A phenylalanine on one of the target's helices stood out in this site, with binder side chains gathered around its ring and several arginines elsewhere along the interface. The target was a probable nicotinate-nucleotide adenylyltransferase from Hoylesella, and its partner was a helical, 90-residue minibinder.

Target sequence: MIKTGIFGGSFNPIHNGHIALAKSILALAELDEIWFVVSPQNPFKRADPNLLDDRLRLELVRLALANEPHLITNDCEFHLPKPSYMWHTLQAMSHNYPNRMFTLLIGADNWLSFPRWYHANDIITHYSIIVYPRRNAHVNTITFPPTVRLVDTPLYDISSTEIRHRIRNHIPVDSLLPSSIIQKALEYYR

Starting binder: PSKKFLKKQRKKLEKMIKIFDDEAIEGAYQDPINQPFLDKKLKMVKKFYKSLAENKSEKTIEKELSEIKKLFKDFLKKEYPKFLDEFLSI

Predicted complex (target, then binder):
């Protein structure tokens, strides 16, 4: 069984914080790989003029991860009905990849709202969950279900919003993005 | 309305939407109880951008932005109150 972490997000754009976080989880957890599952349409951000086209966001993730041997781009949500709930994503992955053991990776802030997620109890009973720290989000690990654990990574304070702001205002982003995507990110977000 | 007015109003909406770019709020998409808010947000934001493109009156544009601000404020107050102070400063 291949132990695969699921790191879902809009990645608008993917940045060094995302990659550093994923590498920290790989180093600290018993995972073989992490899939960056790109969200094709984020209902919360629909009509947002700052959201890059989903196929261009996917392209940037592929470029950013091209030389990262255990960090894998995944587009399965592009082929799922909308709205795109994580329960449906996990079910589709289990169906298409029966020899993988999937672990959902979520920030502590999202863990606090997790009981309200679509089919939250089904997710907890069928999948492992790794919670990683987030600034200003406290979790009580004593109350964690047996399938849920904290992996205590460093905090990474890089923001896609700040990156988009810098690009639009011609402020350098070289320290915030993988070098492989800087030219295309400047083209796509300007 | 002047180009300066239209640009200023667009920037105000962009600041309000920026609150919703926080990865801490992205989990709200997984909660189906938020779907009516998301649908209304989409509709009202699209209408506002259309009103800017059509050069609607300043009164219409200001009213539409005020309605969006109220919608976002009510949602943040109920679901993500830690972002409310930052939002109200806009």
């Amino acid at each position: 069984m291949i132990k695969t972490g699921i790191f879902g997000g809009s990645f608008n754009p993917i940045h060094n914080g995302h990659i550093a976080l994923a590498k920290s989880i790989l180093a600290l957890a018993e995972l073989d790989e992490i899939w960056f599952v790109v969200s094709p349409q984020n209902p919360f951000k629909r009509a947002d003029p700052n959201l890059l086209d989903d196929r261009l966001r996917l392209e940037l993730v592929r470029l950013a991860l091209a030389n990262e041997p255990h960090l894998i781009t995944n587009d399965c949500e592009f082929h799922l009905p909308k709205p795109s709930y994580m329960w449906h994503t996990l079910q589709a992955m289990s169906h298409n990849y029966p020899n993988r053991m999937f672990t959902l990776l979520i920030g502590a802030d999202n863990w606090l709202s997790f009981p309200r997620w679509y089919h939250a109890n089904d997710i907890i009973t069928h999948y492992s969950i790794i919670v990683y720290p987030r600034r200003n989000a406290h979790v009580n690990t004593i109350t964690f279900p047996p399938t849920v654990r904290l992996v205590d990574t460093p905090l990474y304070d890089i923001s896609s919003t700040e990156i988009r702001h810098r690009i639009r205002n011609h402020i350098p982003v070289d320290s915030l993005l993988p070098s492989s995507i800087i030219q295309k990110a400047l083209e796509y977000y300007r | 309305p002047s180009k300066k007015f239209l640009k200023k109003q667009r920037k105000k909406l962009e600041k309000m939407i920026k609150i919703f770019d926080d990865e801490a709020i992205e989990g709200a998409y997984q909660d189906p109880i938020n779907q009516p808010f998301l649908d209304k947000k989409l509709k009202m934001v699209k209408k506002f951008y259309k009103s800017l493109a059509e050069n609607k009156s300043e009164k219409t544009i200001e009213k539409e932005l005020s309605e969006i601000k109220k919608l976002f404020k009510d949602f943040l107050k109920k679901e993500y109150p830690k972002f409310l102070d930052e939002f109200l400063s806009i």

That phenylalanine was Phe44. At the start, the binder's first helix lay against target Lys45, Asp48 and Thr161, its second reached Asn110 and Trp117, and its third covered much of the stretch from Pro43 to Pro49.

All structures were models, and their effects on binding were calculated, not measured. Each variant was built on and compared with the best design so far, called the template.

## Variant 1: Ile25 and Lys82

I25R+K82R underperformed the starting design in silico. Binder Ile25 had only grazed target Phe44, and Lys82 had done the same at target Asn136. The variant could not be placed reliably, and those faint contacts did not explain the loss. The template stayed unchanged.

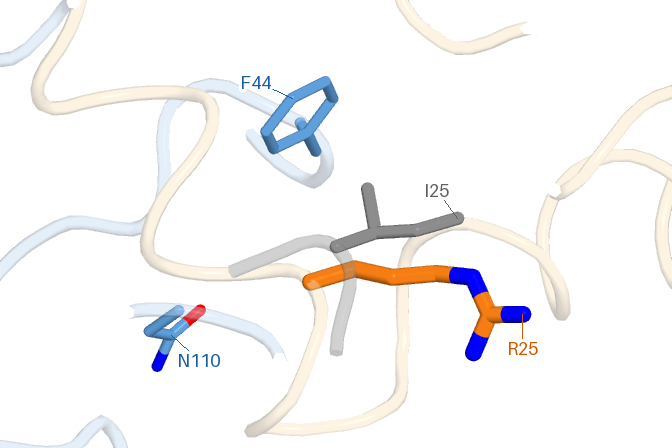
I25R near target Phe44 and Asn110, with the old side chain in gray, the new one in orange and target residues in blue. Here and below, any dashes link polar atoms that lie close in one sampled model; some don't hold up in repeat predictions, and the text doesn't count them.

## Variant 2: Gln30 and Phe37

Q30M+F37L was predicted to impair binding severely. Binder Gln30 had hydrogen-bonded to the backbone of target Met86 while resting against Met86 and Trp117, and binder Phe37 had leaned on target Phe44. Methionine lacks glutamine's amide, and leucine has no aromatic ring. Either loss could have mattered, but no dependable model of the complex emerged.

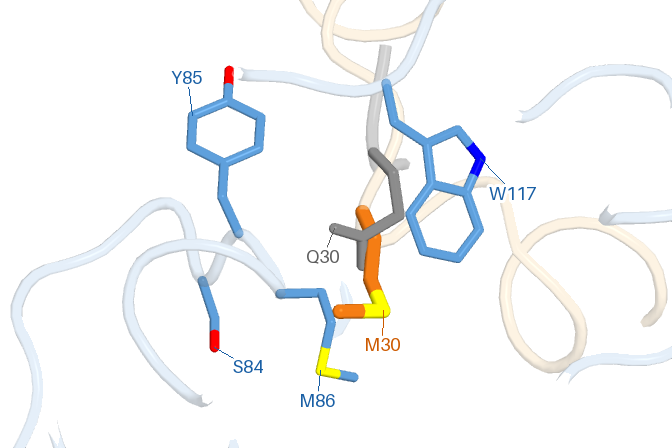
Q30M, overlaid on the template's pose, with target Ser84, Tyr85, Met86 and Trp117.

## Variant 3: Gln30

With Q30I alone, the modelled interaction became far weaker. The binder's placement was again uncertain, but this time a single position was responsible. Isoleucine's branched hydrocarbon side chain cannot hydrogen-bond to the backbone of target Met86, which suggested that the spot needed more than nonpolar bulk.

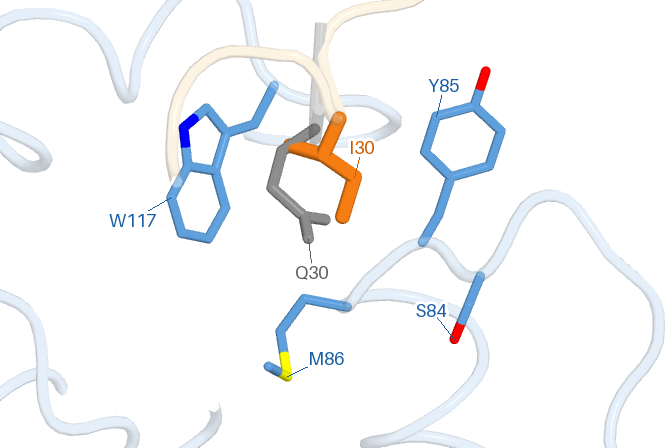
Q30I, overlaid on the template's pose, beside target Ser84, Tyr85, Met86 and Trp117.

## Variant 4: Asp31 and Pro32

D31L+P32Q was far inferior by the score. In the template, Asp31 formed a salt bridge with target Arg116, and Pro32 sat against target Tyr118. Leucine removed the charge, while glutamine replaced a rigid ring at the start of the third helix. Both were plausible costs, though the variant gave no trustworthy pose in which to check them.

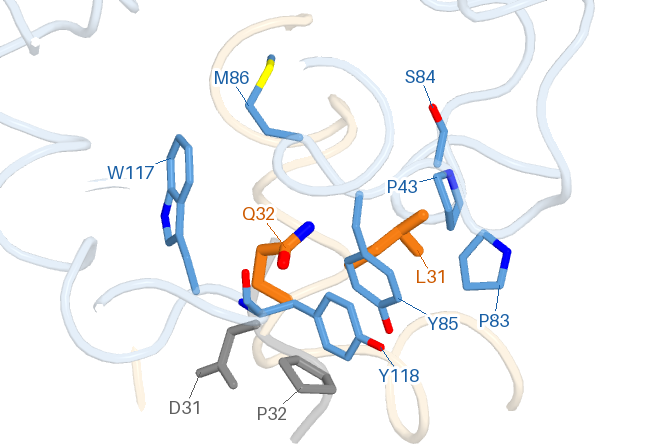
D31L+P32Q, overlaid on the template's pose, with target residues including Tyr85, Trp117 and Tyr118.

## Variant 5: Lys18

K18D outperformed the template by a wide margin in silico. Lys18, on the binder's first helix, had rested against target Thr161. Aspartate instead formed salt bridges with target Arg164 and Arg168 and a hydrogen bond to Asn50. Binder Asp21 gave up its own bridge to Arg164, while Leu42 gained contact with target Phe44.

The likely explanation was charge matching, since an acid suits an arginine-rich patch much better than a lysine does. This variant became the template.

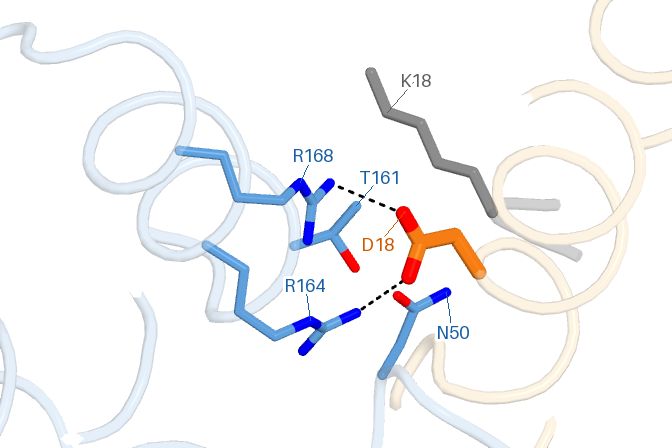
K18D among target Asn50, Thr161, Arg164 and Arg168.

## Variant 6: Gln30, Gln35 and Tyr80

Q30M+Q35Y+Y80L greatly weakened the modelled interaction and was set aside. Binder Gln35 had lain against target Phe44, and Tyr80 had only brushed target Ser113. The new contacts could not be assigned with confidence. Losing the Gln30 amide was a reasonable suspect after Q30I, although the other mutations may have contributed.

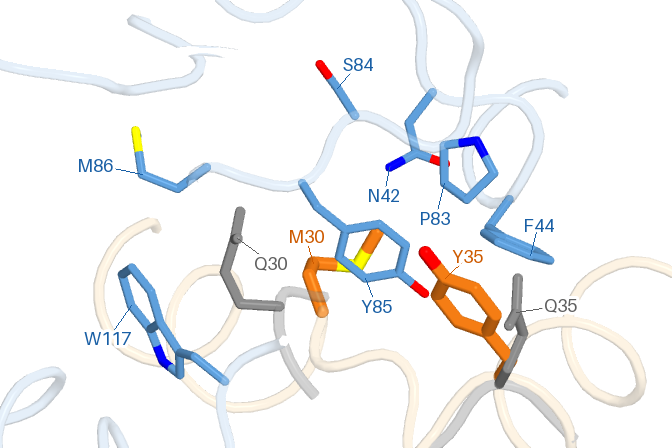
Q30M+Q35Y, overlaid on the template's pose, near target Phe44, Tyr85, Met86 and Trp117.

## Variant 7: Glu14 and Tyr29

E14S+Y29V left predicted binding about the same. Binder Ser14 hydrogen-bonded to target Asn50, as the backbone of Glu14 had. Where Tyr29 had touched target Lys45, the smaller valine met Pro43 and Phe44. Elsewhere, binder Asp18 gained a salt bridge to target Lys45 but approached the like-charged Asp48, and binder Glu23 lost its bridge to target Arg134. Gains and losses may have cancelled, and the template was retained.

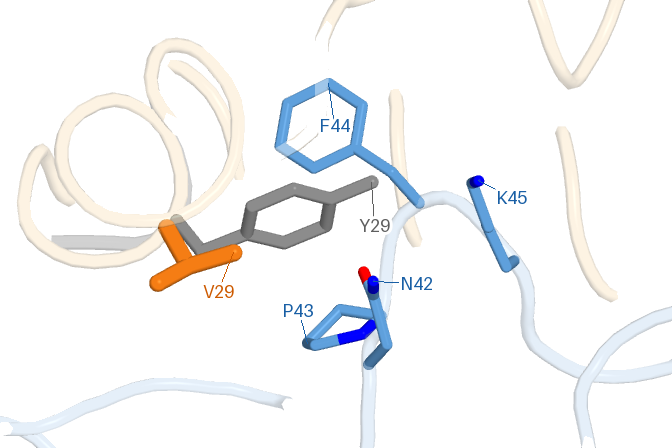
Y29V beside target Asn42, Pro43, Phe44 and Lys45.

## Variant 8: Val45

V45L was level with the template by the score and was not kept. Both valine and leucine, on the binder's third helix, rested against target Ala47. The extra carbon found no new partner, suggesting that either aliphatic side chain could serve.

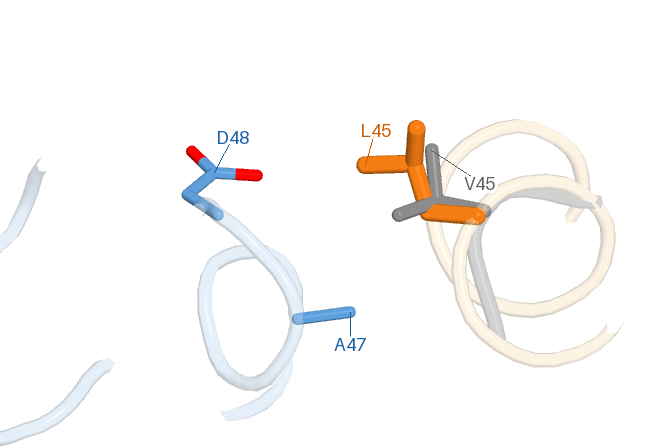
V45L next to target Ala47 and Asp48.

## Variant 9: Ile17 and Lys41

I17R+K41F made no appreciable difference in silico. Binder Ile17 had touched target Asp48, whereas arginine lay along Phe44 and Lys45 and hydrogen-bonded to their backbones. Binder Phe41 also engaged Phe44 more fully than lysine had. However, binder Leu38 and Leu42 lost contact with that ring, so the variant may simply have traded one arrangement for another. Neither mutation was carried forward.

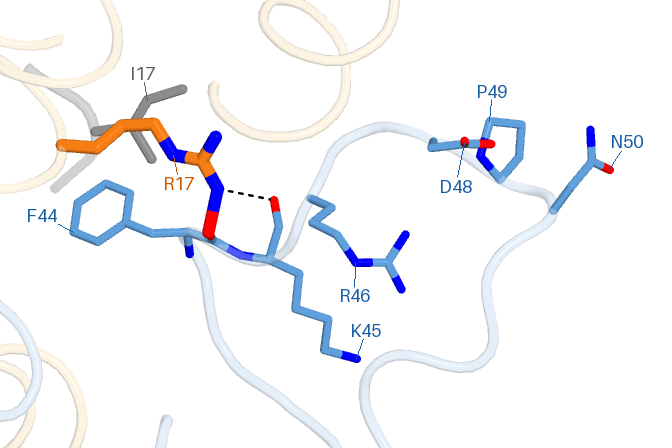
I17R with target residues including Phe44, Lys45 and Asp48.

## Variant 10: Asp22 and Gln30

D22S+Q30Y was predicted to impair binding sharply. Binder position 22 only skimmed the target before and after. Tyr30 fitted against target Tyr85, Met86 and Trp117 and preserved the main-chain hydrogen bond with Tyr118, but the bond to the Met86 backbone disappeared. Binder Glu23 also lost its backbone bond to target Asn110. Aromatic packing appeared to be a poor substitute for these polar links.

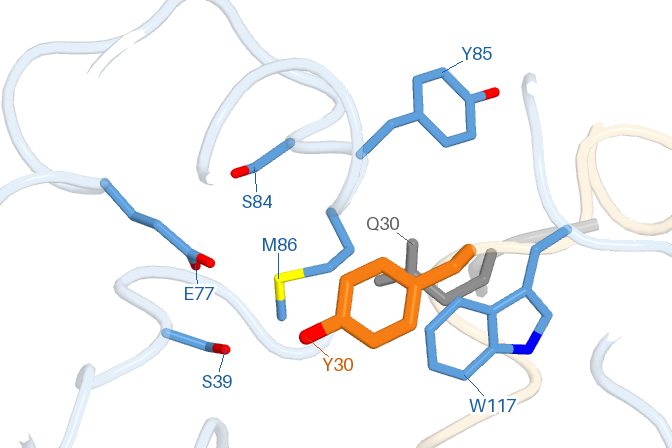
Q30Y among target residues including Ser84, Tyr85, Met86 and Trp117.

## Variant 11: Glu23 and Glu79

The modelled interaction got weaker with E23H+E79W. Binder Glu23 had made a salt bridge with target Arg134 and hydrogen bonds to His18 and, through the backbone, Asn110. Histidine managed only a glancing contact with target Asp109. Binder Trp79 lay against target Arg116 but could not replace glutamate's salt bridge. Each mutation removed an acid from an arginine partner, so either might have caused the decline.

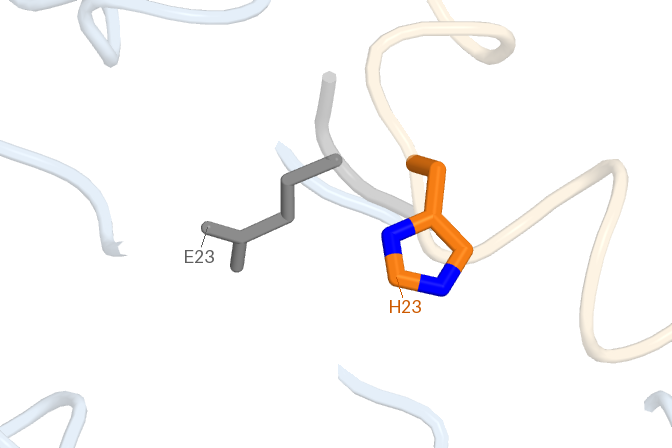
E23H, with the old binder overlaid on the new pose and no target residue near enough to draw.

## Variant 12: Asp39

D39G performed on a par with the template in silico and was not adopted. Binder Asp39 had rested on target Phe44, which glycine hardly reached. Meanwhile, binder Gln30 gained a hydrogen bond to the backbone of target Ser84 and lost its packing against Met86. A carboxylate is an indifferent partner for a phenyl ring, which may be why it was dispensable.

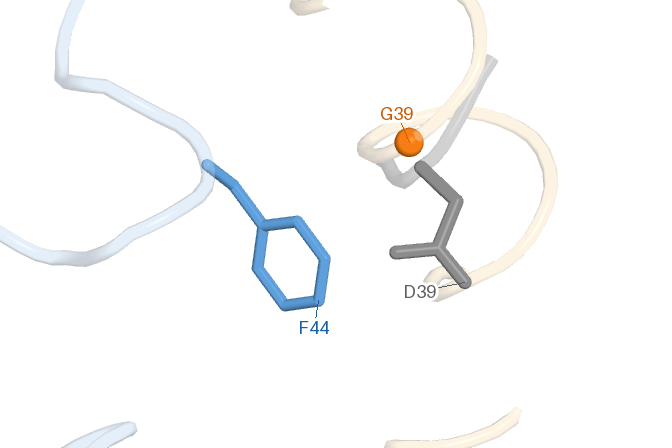
D39G beside target Phe44.

## Variant 13: Gln30

Q30A proved far inferior by the score. Alanine still touched target Trp117 and kept the main-chain hydrogen bond with Tyr118, but it neither packed against Met86 nor bonded to its backbone. A new salt bridge between binder Asp21 and target Lys45 did not compensate. Because the main-chain link survived, this single mutation pointed clearly to the value of the glutamine side chain.

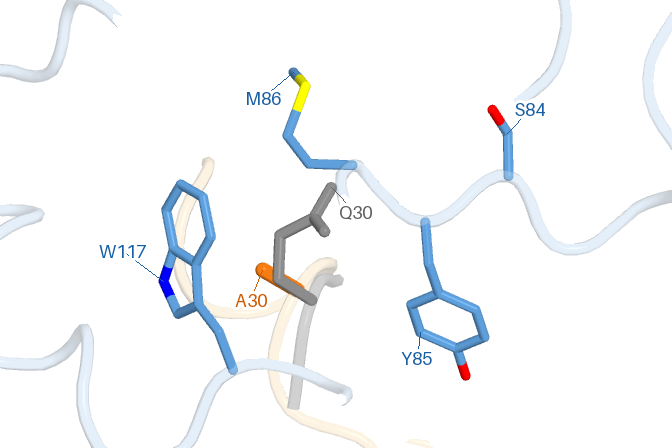
Q30A with target Ser84, Tyr85, Met86 and Trp117.

## Variant 14: Glu26 and Lys41

E26Y+K41M was predicted to improve binding and became the new template. Binder Glu26 had been at the fringe of target Lys45 and Asn110, whereas tyrosine settled against Trp117. At binder position 41, methionine turned a marginal contact with target Phe44 into proper packing.

Binder Ile17 also gained contacts with target Phe44 and Lys45, and Arg10 bridged to target Asp48, although binder Tyr29 and Val45 lost some packing. Both mutations put an uncharged side chain against an aromatic ring, a plausible source of the gain, but their shares could not be separated.

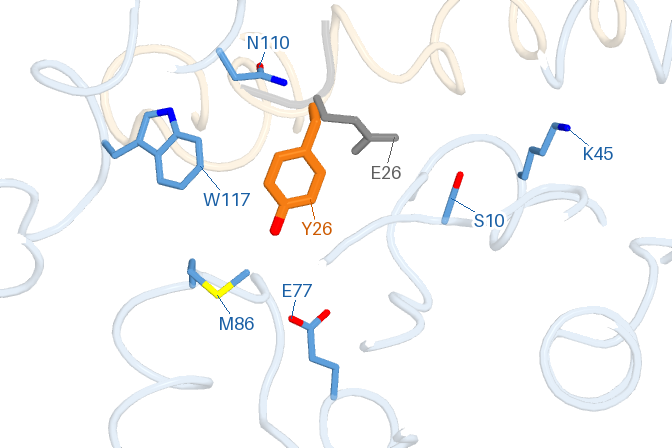
E26Y with target residues including Lys45, Asn110 and Trp117.

## Variant 15: Asp21, Asp22 and Phe72

D21E+D22H+F72Y heavily underperformed the new template in silico. Binder Glu21 kept aspartate's hydrogen bonds to target Asn12 and Asn42 and added Ser10, but lost the packing and salt bridge with Lys45. Position 22 remained peripheral. Binder Phe72 had touched target Phe44, while tyrosine there had no lasting contact, and binder Tyr49 came away from target Pro49. An extra methylene or hydroxyl may have upset a close fit, though no single cause was isolated.

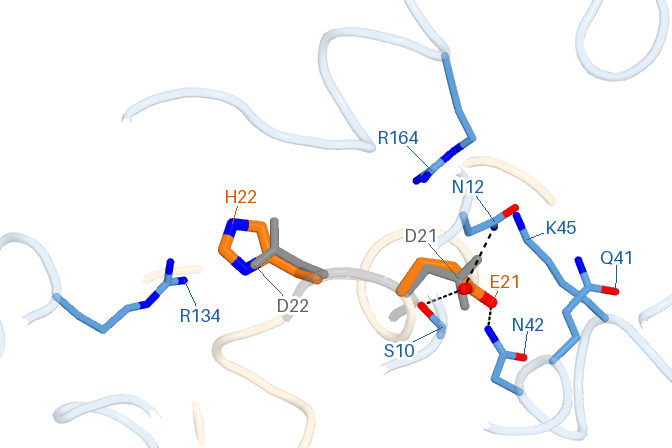
D21E+D22H near target residues including Ser10, Asn12, Asn42, Lys45 and Arg134.

## Variant 16: Asp22 and Pro32

D22S+P32Y made the modelled interaction much weaker. Binder Ser22, like aspartate, scarcely met the target. Tyr32 lay against target Arg116 in place of proline's contact with Tyr118. Binder Tyr26 also lost target Trp117, and Glu23 lost its backbone bond to target Asn110. Replacing the proline may have disturbed the neighbouring second helix, but a cost from D22S could not be excluded.

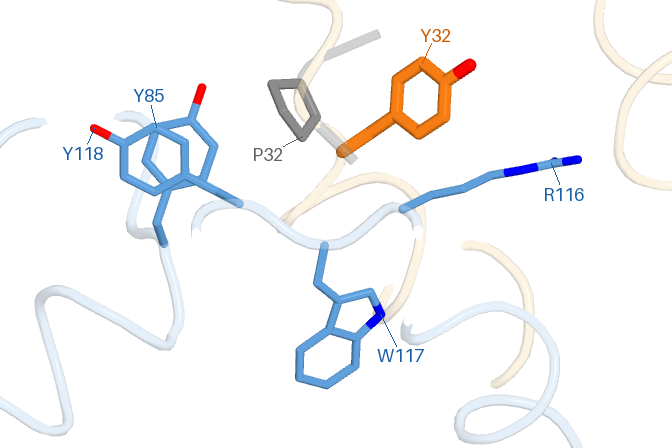
P32Y among target Tyr85, Arg116, Trp117 and Tyr118.

## Variant 17: Gln30 and Leu42

By the score, Q30N+L42Y was inferior to the template. The shorter Asn30 retained the hydrogen bond to the backbone of target Met86, but lost the bond to Ser84 and the packing against Tyr85 and Met86. Binder Tyr42 kept target Pro43 and exchanged Phe44 for Arg46 and Ala47. Binder Asp21 also lost its bonds to target Asn12 and Asn42.

Keeping an amide may explain why the decline was milder than with other Gln30 replacements, although the templates and accompanying mutations differed.

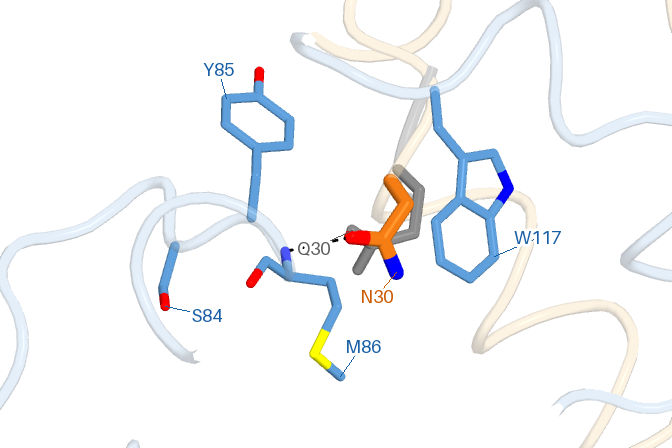
Q30N beside target Ser84, Tyr85, Met86 and Trp117.

## Variant 18: Ile17, Ile33 and Leu42

I17V+I33E+L42E outperformed the template in silico and was kept. Binder Val17 touched target Phe44 and Lys45 just as isoleucine had, and position 33 had no consistent target contact in either form. Binder Glu42 stayed against target Pro43 but left Phe44, while binder Val45 regained target Ala47. These contacts did not readily explain the improvement.

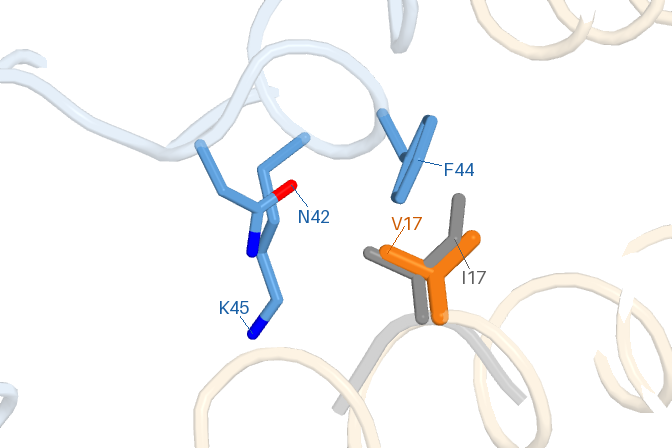
I17V near target Asn42, Phe44 and Lys45.

## The resulting design

This last variant was the best overall, carrying I17V+K18D+E26Y+I33E+K41M+L42E. It was far superior to the start by the score, and its interface was predicted with confidence.

Final binder: PSKKFLKKQRKKLEKMVDIFDDEAIYGAYQDPENQPFLDKMEKMVKKFYKSLAENKSEKTIEKELSEIKKLFKDFLKKEYPKFLDEFLSI

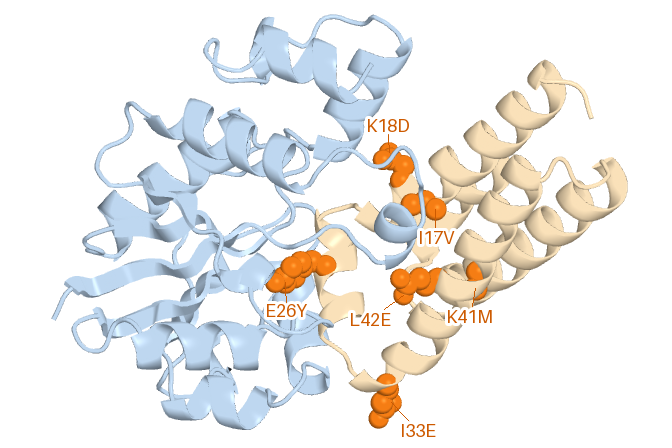
The final complex, with the target in pale blue, the binder in pale orange and side chains that differ from the start as orange spheres.

## What the target wanted

The predictions most consistently favored glutamine at binder position 30, with an amide and the reach to bond to the backbones of target Ser84 and Met86 beside Trp117. They also favored acids facing the target's arginines: Asp18 at Arg164 and Arg168 and, on evidence from combined mutations, Glu23 at Arg134 and Asp31 and Glu79 at Arg116.

Against the target's aromatic rings, the best models used largely nonpolar surfaces. Binder Tyr26 met Trp117, Pro32 met Tyr118, and Val17, Phe20, Leu38, Met41 and Phe72 surrounded Phe44. Binder Asp21 tied into the polar target residues Asn12 and Asn42, while positions 14, 29, 39 and 45 tolerated the substitutions tried.

The predictions argued against replacing Gln30, placing lysine at position 18, or stripping away the acids paired with arginines. Less certainly, they also disfavored changing binder Pro32, Asp21, Asp22 or Phe72, which were only altered alongside other residues.